Nanobody substitutions against an F5/8 type C domain

The target was an F5/8 type C domain-containing protein from Mamiellaceae: MTDMASPGAGASVVMATCSDERHPPHNALDEDERSFWVTTGLFPQEIVVKLGKTSQVTKVRTLTANVRKFSLEYCDDDEPIGFKPAFEVELGDKGPARLQTEVHQVNCRAKFLKFVIGSGWGDFASVHRISVF

The binder began as this nanobody, numbered sequentially along its chain: QVQLQESGGGLVQSGGSLRLSCAASRNIEDFLSMGWYRQAPGNQRELVASIIPEDYKKYVDSVKGRFTISRDIAENTVYLQMNSLNPEDTAVYYCKGLLFEGLEFYEYWGKGTQVTVSS

Predicted starting complex, target first:
């Protein structure tokens, strides 16, 4: 099973609504869980990942901390516009600032994926890894 | 092995000012957040002010406009400037820092400094 969100597969971050200099958005894709993208300011915050090619996406895996409301949108156009919903969930509170792996089954054709952090369990959330299958 | 040391507390008359300092034993830029909490007798510890990623500052409503949190990276210190103090601000004030290392989050607390506001 190949991670389509890997830079080696041609994926990249094309937009994020916030960027802390020490914890920028591309850290979510660098395959190093010690690094992370951190939200700043208020919620919601979004990150848009461009896949190397338009692909059928069946599974998304995330490693995060303090995420509460979480949703995924997708787009199969050449431009990241006209996103459609894939899912929206509320993640459990694993306790203060604990890393949490979540796996979501999906069925969408996408070139772009928008990950939306709608709210958190604390003042900010962190995204340590995004994987797409 | 992280230590946080508060200073600057004391007795002050209502309407007065105090400046609290929190010296850290490691680079304060390593912390995801640093902030001040307070606890009055019989109450739970409550957030007063914090600095979170990208130097965003958050305050509890009761201190907005009167308290200012700041940091000095060169001095490795976080400050709380407290103006227009009133007796309801009387509490022990604690410094807190949040760090991520070794794939774990760690909270560090100072021992506290007493602030007493007389009428």
């Amino acid at each position: 099973m190949t991670d389509m969100a890997s830079p080696g597969a041609g994926a990249s971050v094309v937009m994020a609504t916030c960027s802390d200099e020490r914890h920028p958005p591309h850290n979510a894709l660098d395959e190093d869980e010690r690094s992370f993208w951190v939200t700043t300011g208020l919620f919601p915050q979004e990150i848009v990942v461009k896949l190397g090619k338009t692909s059928q996406v069946t599974k998304v895996r995330t490693l995060t901390a303090n995420v509460r409301k979480f949703s995924l949108e997708y787009c199969d156009d050449d431009e990241p516009i006209g996103f459609k919903p894939a899912f929206e969930v509320e993640l459990g509170d694993k306790g203060p600032a604990r890393l949490q792996t979540e796996v979501h089954q999906v069925n969408c054709r996408a070139k772009f994926l928008k990950f939306v952090i709608g709210s958190g369990w604390g003042d900010f959330a962190s995204v340590h890894r995004i994987s797409v299958f | 092995q992280v230590q946080l040391q508060e200073s600057g507390g004391g007795l002050v008359q209502s309407g007065g000012s105090l400046r609290l300092s929190c010296a850290a034993s490691r680079n304060i830029e390593d912390f995801l957040s640093m902030g001040w909490y307070r606890q009055a007798p019989g109450n739970q510890r409550e957030l007063v002010a914090s600095i979170i990623p990208e130097d965003y500052k958050k305050y509890v409503d009761s201190v907005k406009g009167r308290f200012t949190i700041s940091r000095d990276i060169a001095e490795n210190t976080v400050y709380l400037q407290m103006n227009s103090l009133n007796p309801e601000d009387t509490a022990v004030y604690y410094c807190k820092g949040l760090l991520f290392e070794g794939l774990e989050f760690y909270e560090y607390w100072g021992k506290g400094t007493q602030v007493t506001v007389s009428s």

Every structure and outcome here comes from computation, with no experimental measurement behind it.

The first variant, I52T/E54T/F105Y, ranked worse than the starting design. In the binder's CDR2 loop, I52 had rested against target D123 and F124, and E54 against D20 and T40. In CDR3, F105 had met target A65, A97 and L99. The variant could not be placed reliably, but adding hydroxyls at two hydrophobic contacts may have been costly.

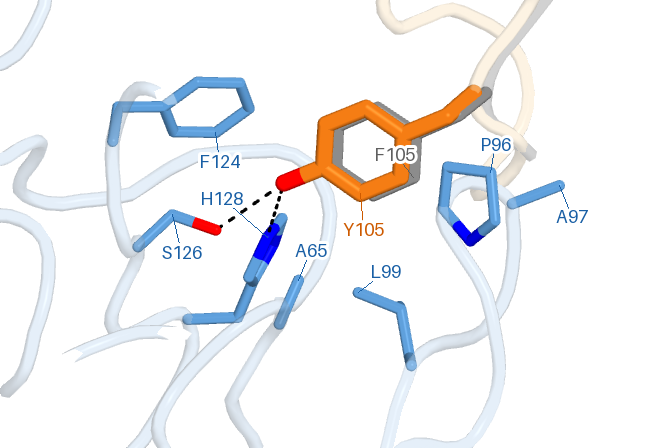
F105Y near target A65, A97 and L99, with the old side chain gray, the new one orange and target residues blue. Here and below, any dashes link polar atoms that lie close in one sampled model; only those that persist from model to model count as bonds in the text.

E54S/K58H/L103W was predicted to bind far more weakly than the start. It removed the salt bridge from binder K58 to target D123 and put a bulky indole where L103 had touched target E33 and R34. No dependable pose emerged to show which change mattered.

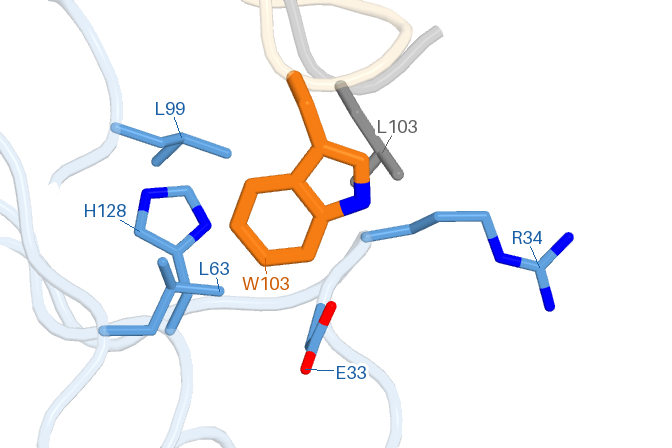
L103W beside target E33 and R34, with the variant overlaid on the earlier pose.

I52F/L103Y also ranked far worse. Both substitutions replaced aliphatic side chains with larger rings, one facing target D123 and F124, the other E33 and R34. Crowding is plausible, although the new arrangement was uncertain.

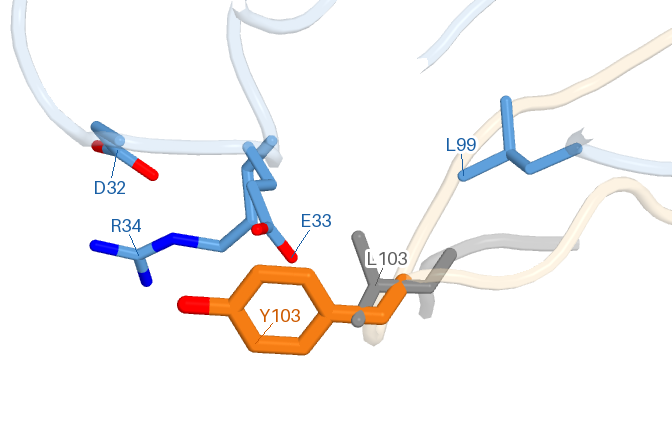
L103Y with target E33, R34 and L99.

I52V/F105Y was predicted to be strongly deleterious. Valine trimmed a carbon from the contact with target D123 and F124, while tyrosine added a hydroxyl beside the nonpolar A65, A97 and L99. Burying a hydroxyl without a partner is generally unfavorable, but there was no trustworthy pose to check that against.

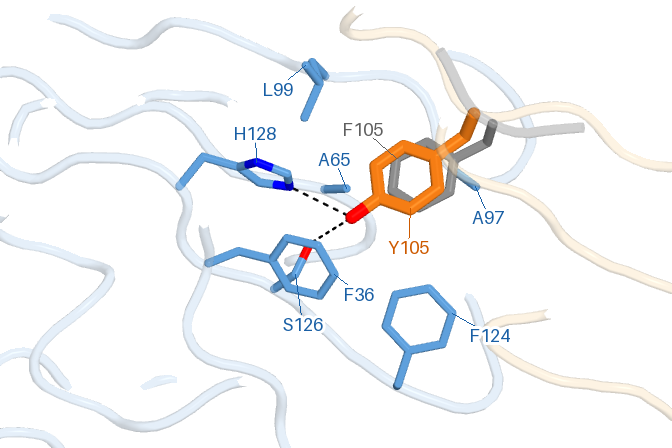
F105Y among target A65, A97, L99 and F124.

E29V/P53T/L103H ranked better and became the incumbent, the design on which further substitutions were made. In CDR1, the salt bridges from E29 and D30 to target R22 gave way to backbone hydrogen bonds from V29, F31 and L32. Binder T53 lay against target D20 and T40, whereas proline had met V38 and F124, and H103 kept only the R34 contact. The new backbone bonds may have compensated for the lost charge pairs.

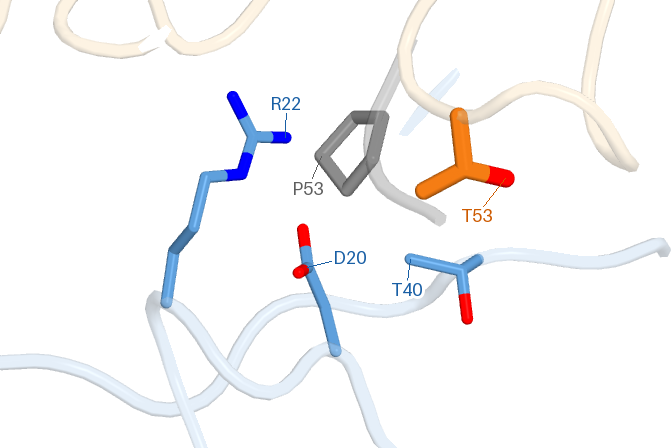
P53T near target D20, R22 and T40, with the old binder overlaid on the new pose.

V29R/E54T/Y56L ranked far worse than this incumbent and had no convincing placement. Binder V29 had bonded to target R22 through the backbone, and E54 no longer had a stable contact. Y56, however, had lain against target T40, G41 and D123 and hydrogen-bonded to the D123 backbone, making the loss of its ring and hydroxyl a likely suspect.

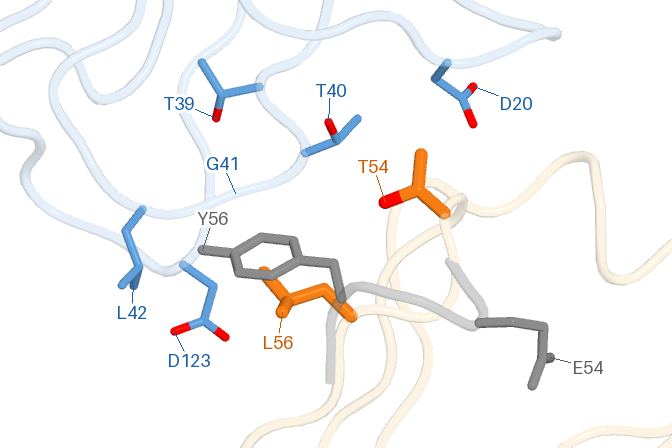
Y56L and E54T with target D20, T40, G41 and D123.

V29R/K58V was predicted to bind more tightly and was carried forward. Binder R29 kept the backbone bond to target R22 and added a salt bridge to E21, while lying against R22 despite their like charges. V58 still touched target D123, so the lysine's salt bridge was dispensable here. Since V29R appeared in both variants, the preceding loss probably involved E54T or Y56L.

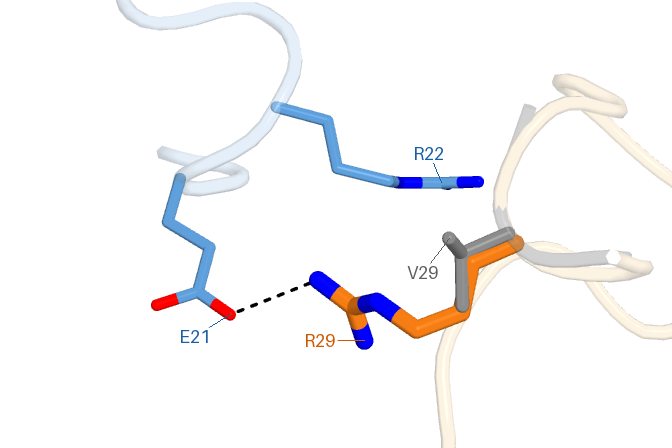
V29R beside target E21 and R22.

With F31L/I52M/H103N, the design ranked far worse. Binder F31 and I52 had made backbone bonds to target R22, with I52 also touching F124, and H103 had leaned on R34. Side chains can influence backbone bonds by shaping a loop, but the modelled complex was too uncertain to reveal a cause.

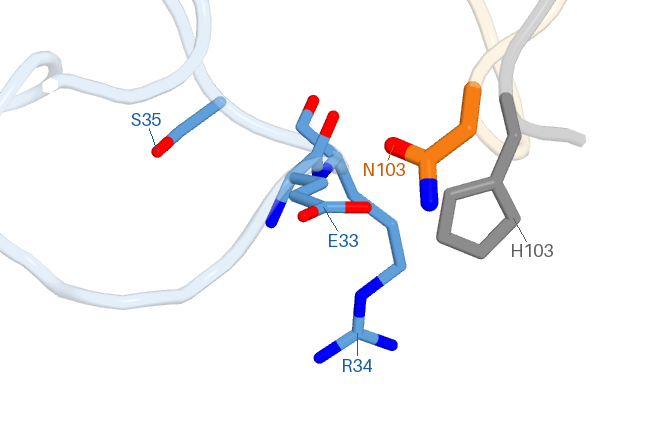
H103N near target E33, R34 and S35, with the variant superimposed on the earlier pose.

L98F/F100N/F105I was predicted to weaken binding greatly. In the incumbent's CDR3, L98 touched target F124, while F100 and F105 both contacted F36, L99 and H128. The variant found no reliable pose, perhaps because it stripped two rings from this shared surface while enlarging position 98.

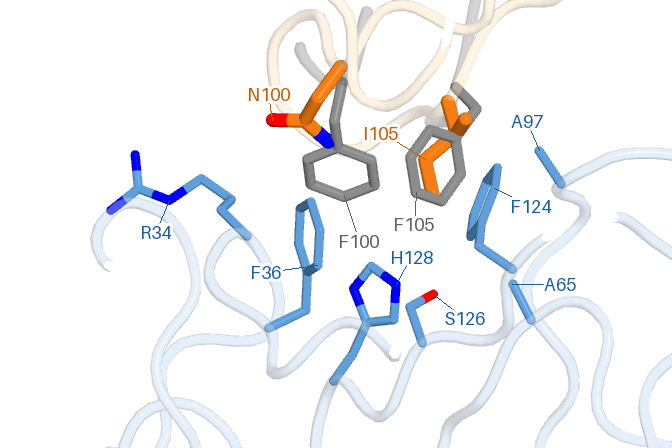
F105I and F100N with target R34, F36, A97 and H128.

L32D/Y56L/F100H ranked far worse too, leaving its pose unresolved. Aspartate put a charge where binder L32 had met the hydrophobic target residues F36, V38 and F124. The variant also gave up the tyrosine at 56 and made the ring at 100 more polar. Any of these could have hurt.

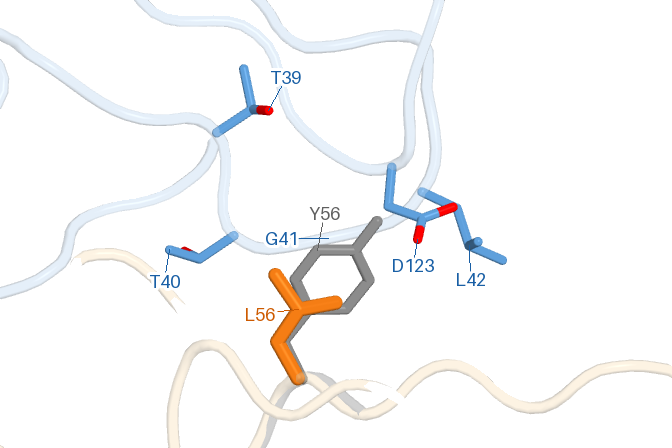
Y56L near target T40, G41 and D123, with the variant overlaid on the earlier pose.

For R29H/L98A, the prediction was much weaker binding. Histidine kept the backbone bond to target R22 but lost the E21 salt bridge, and alanine no longer reached F124. Binder I52 also left F124, although F105 gained it, and L32 lost its bond to R22. Thinner packing around the target ring may have contributed alongside the CDR1 losses.

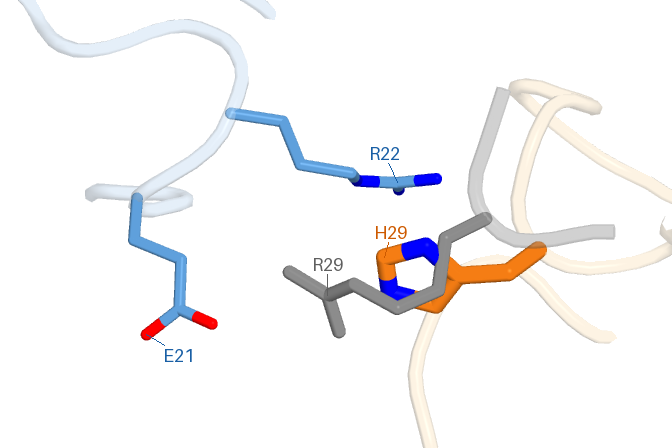
R29H beside target E21 and R22.

Y56D/L98V ranked far worse than the incumbent. Binder V98 still reached target F124, but D56 retained only T40, losing G41 and D123. R29 lost its salt bridge as well, and new contacts elsewhere did not compensate. A short acid seems a poor substitute for tyrosine near the target's negatively charged D123.

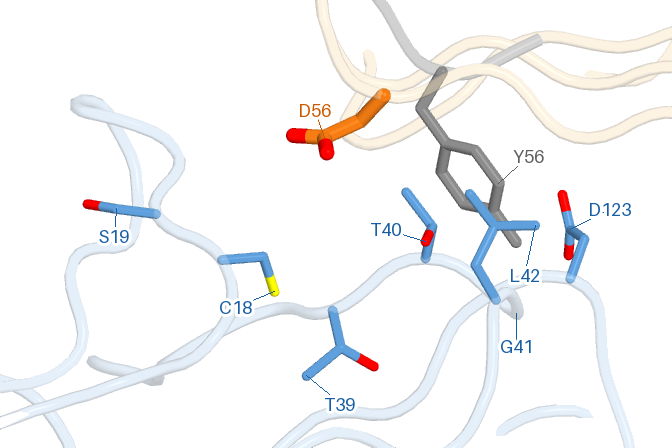
Y56D with target T40, G41, L42 and D123.

F31V/Y56S/F105L was predicted to be highly deleterious. It shrank an aromatic residue in each binding loop: F31 by target R22, Y56 by T40 and G41, and F105 by F36 and L99. The new contacts could not be established, but smaller side chains probably covered these surfaces less well.

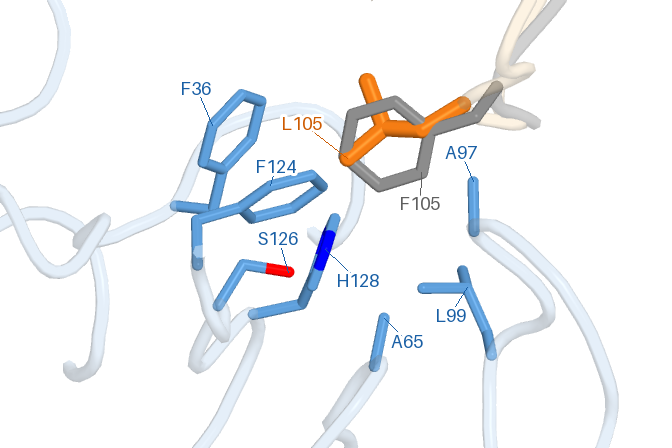
F105L among target F36, A97, L99 and H128.

I52V/E54T/H103L ranked better and took over as the incumbent. Binder V52 touched both D123 and F124 of the target, T54 hydrogen-bonded to D20, and the restored L103 met E33, R34 and L99. Binder T53 and S33 gained hydrogen bonds to D20 and D123 respectively, while R29 lost its salt bridge and F31 its backbone bond. Small hydroxyl groups appear to suit these target acids. I52V and E54T had both featured in losing variants, a reminder that a combination says little about each member.

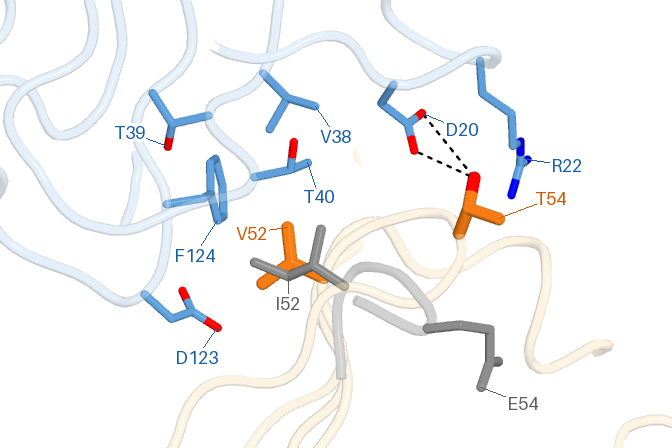
I52V and E54T with target D20, T40, D123 and F124.

L32V/S33F/F105Y ranked far worse than the new incumbent, with no clear binding mode. It shortened binder L32 beside target F36 and F124, and replaced the S33 hydroxyl that bonded to D123 with a large ring. F105Y again added polarity near target A65, A97 and L99, though its share of the loss is unknown.

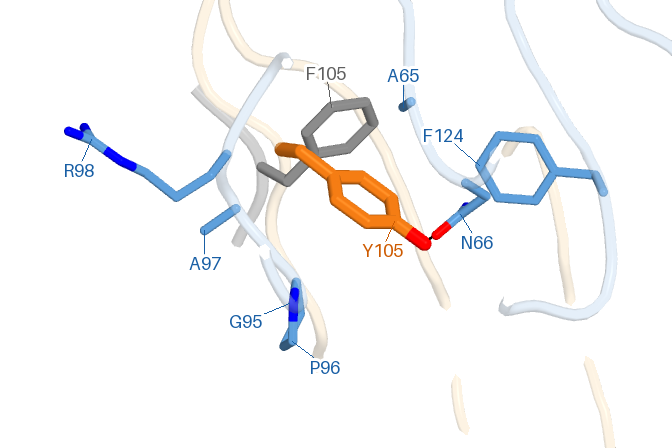
F105Y near target A65, A97, R98 and F124.

T53N/L98F was predicted to bind much more weakly. Binder T53 had bonded to target D20 and touched V38, while L98 met A97 and F124. Asparagine may offer the wrong hydrogen-bond geometry, or phenylalanine too much bulk, but the pose was too doubtful to distinguish these.

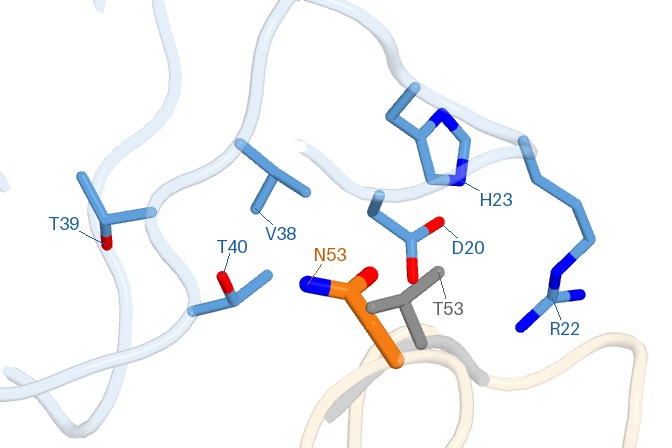
T53N with target D20, V38 and T40.

R29Y/S33V/L98P ranked far worse and could not be positioned with confidence. Tyrosine removed a like charge near target R22, but valine could not reproduce serine's side-chain bond to D123. Proline may also have distorted the base of CDR3, where leucine had contacted target A97 and F124.

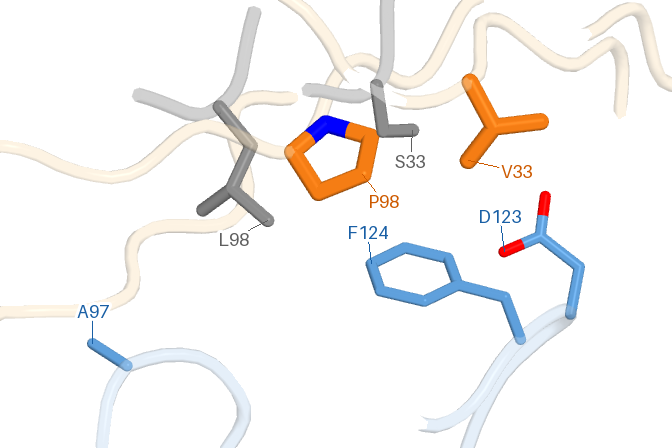
S33V and L98P beside target A97, D123 and F124.

R29Y/V52K/F105E was predicted to be severely deleterious. Besides the change near target R22, it introduced charges where binder V52 and F105 had both touched F124. Lysine might have paired with target D123, but no credible pose formed, which would fit a high cost for burying charge here.

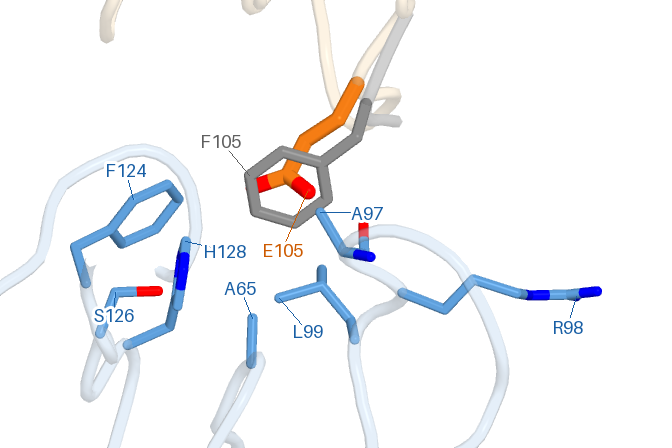
F105E near target A65, A97, L99 and F124, with the variant superimposed on the earlier pose.

The best design overall carried E29R/I52V/P53T/E54T/K58V, ranked far better than the start and had a confidently predicted interface: QVQLQESGGGLVQSGGSLRLSCAASRNIRDFLSMGWYRQAPGNQRELVASIVTTDYKVYVDSVKGRFTISRDIAENTVYLQMNSLNPEDTAVYYCKGLLFEGLEFYEYWGKGTQVTVSS

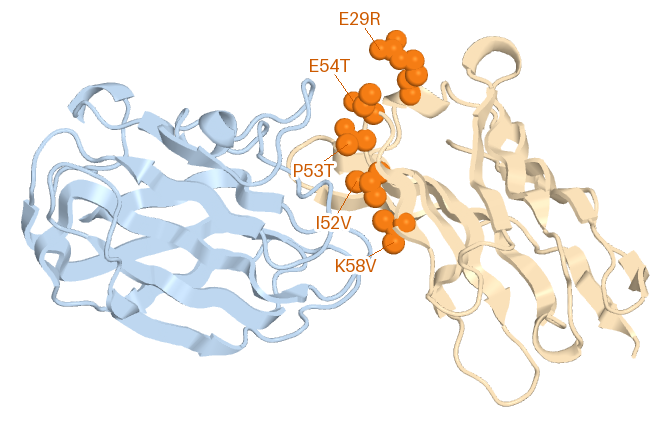
The final complex, with the target pale blue, the binder pale orange and side chains that differ from the start as orange spheres.

The predictions favor a binder that covers target F36, L99 and F124 with hydrophobic side chains. In the best design, these were leucines at binder positions 32, 98 and 103, a compact valine at 52, and phenylalanines at 100 and 105. For the target's acids, they favor small hydrogen-bond donors, with binder T53 and T54 facing D20, and S33 and S50 facing D123. They also favor keeping binder Y56 against target T40 and G41, and a CDR1 backbone bond to R22. Salt bridges seemed less important, since the best design kept none.

The predictions argue against adding charge or polarity at binder positions 32, 100 and 105, enlarging 33 or 52, and replacing Y56 or L98. Every variant that altered F105 ranked worse, even with a change as modest as tyrosine. Because substitutions were always made in groups, these preferences for individual positions remain inferences.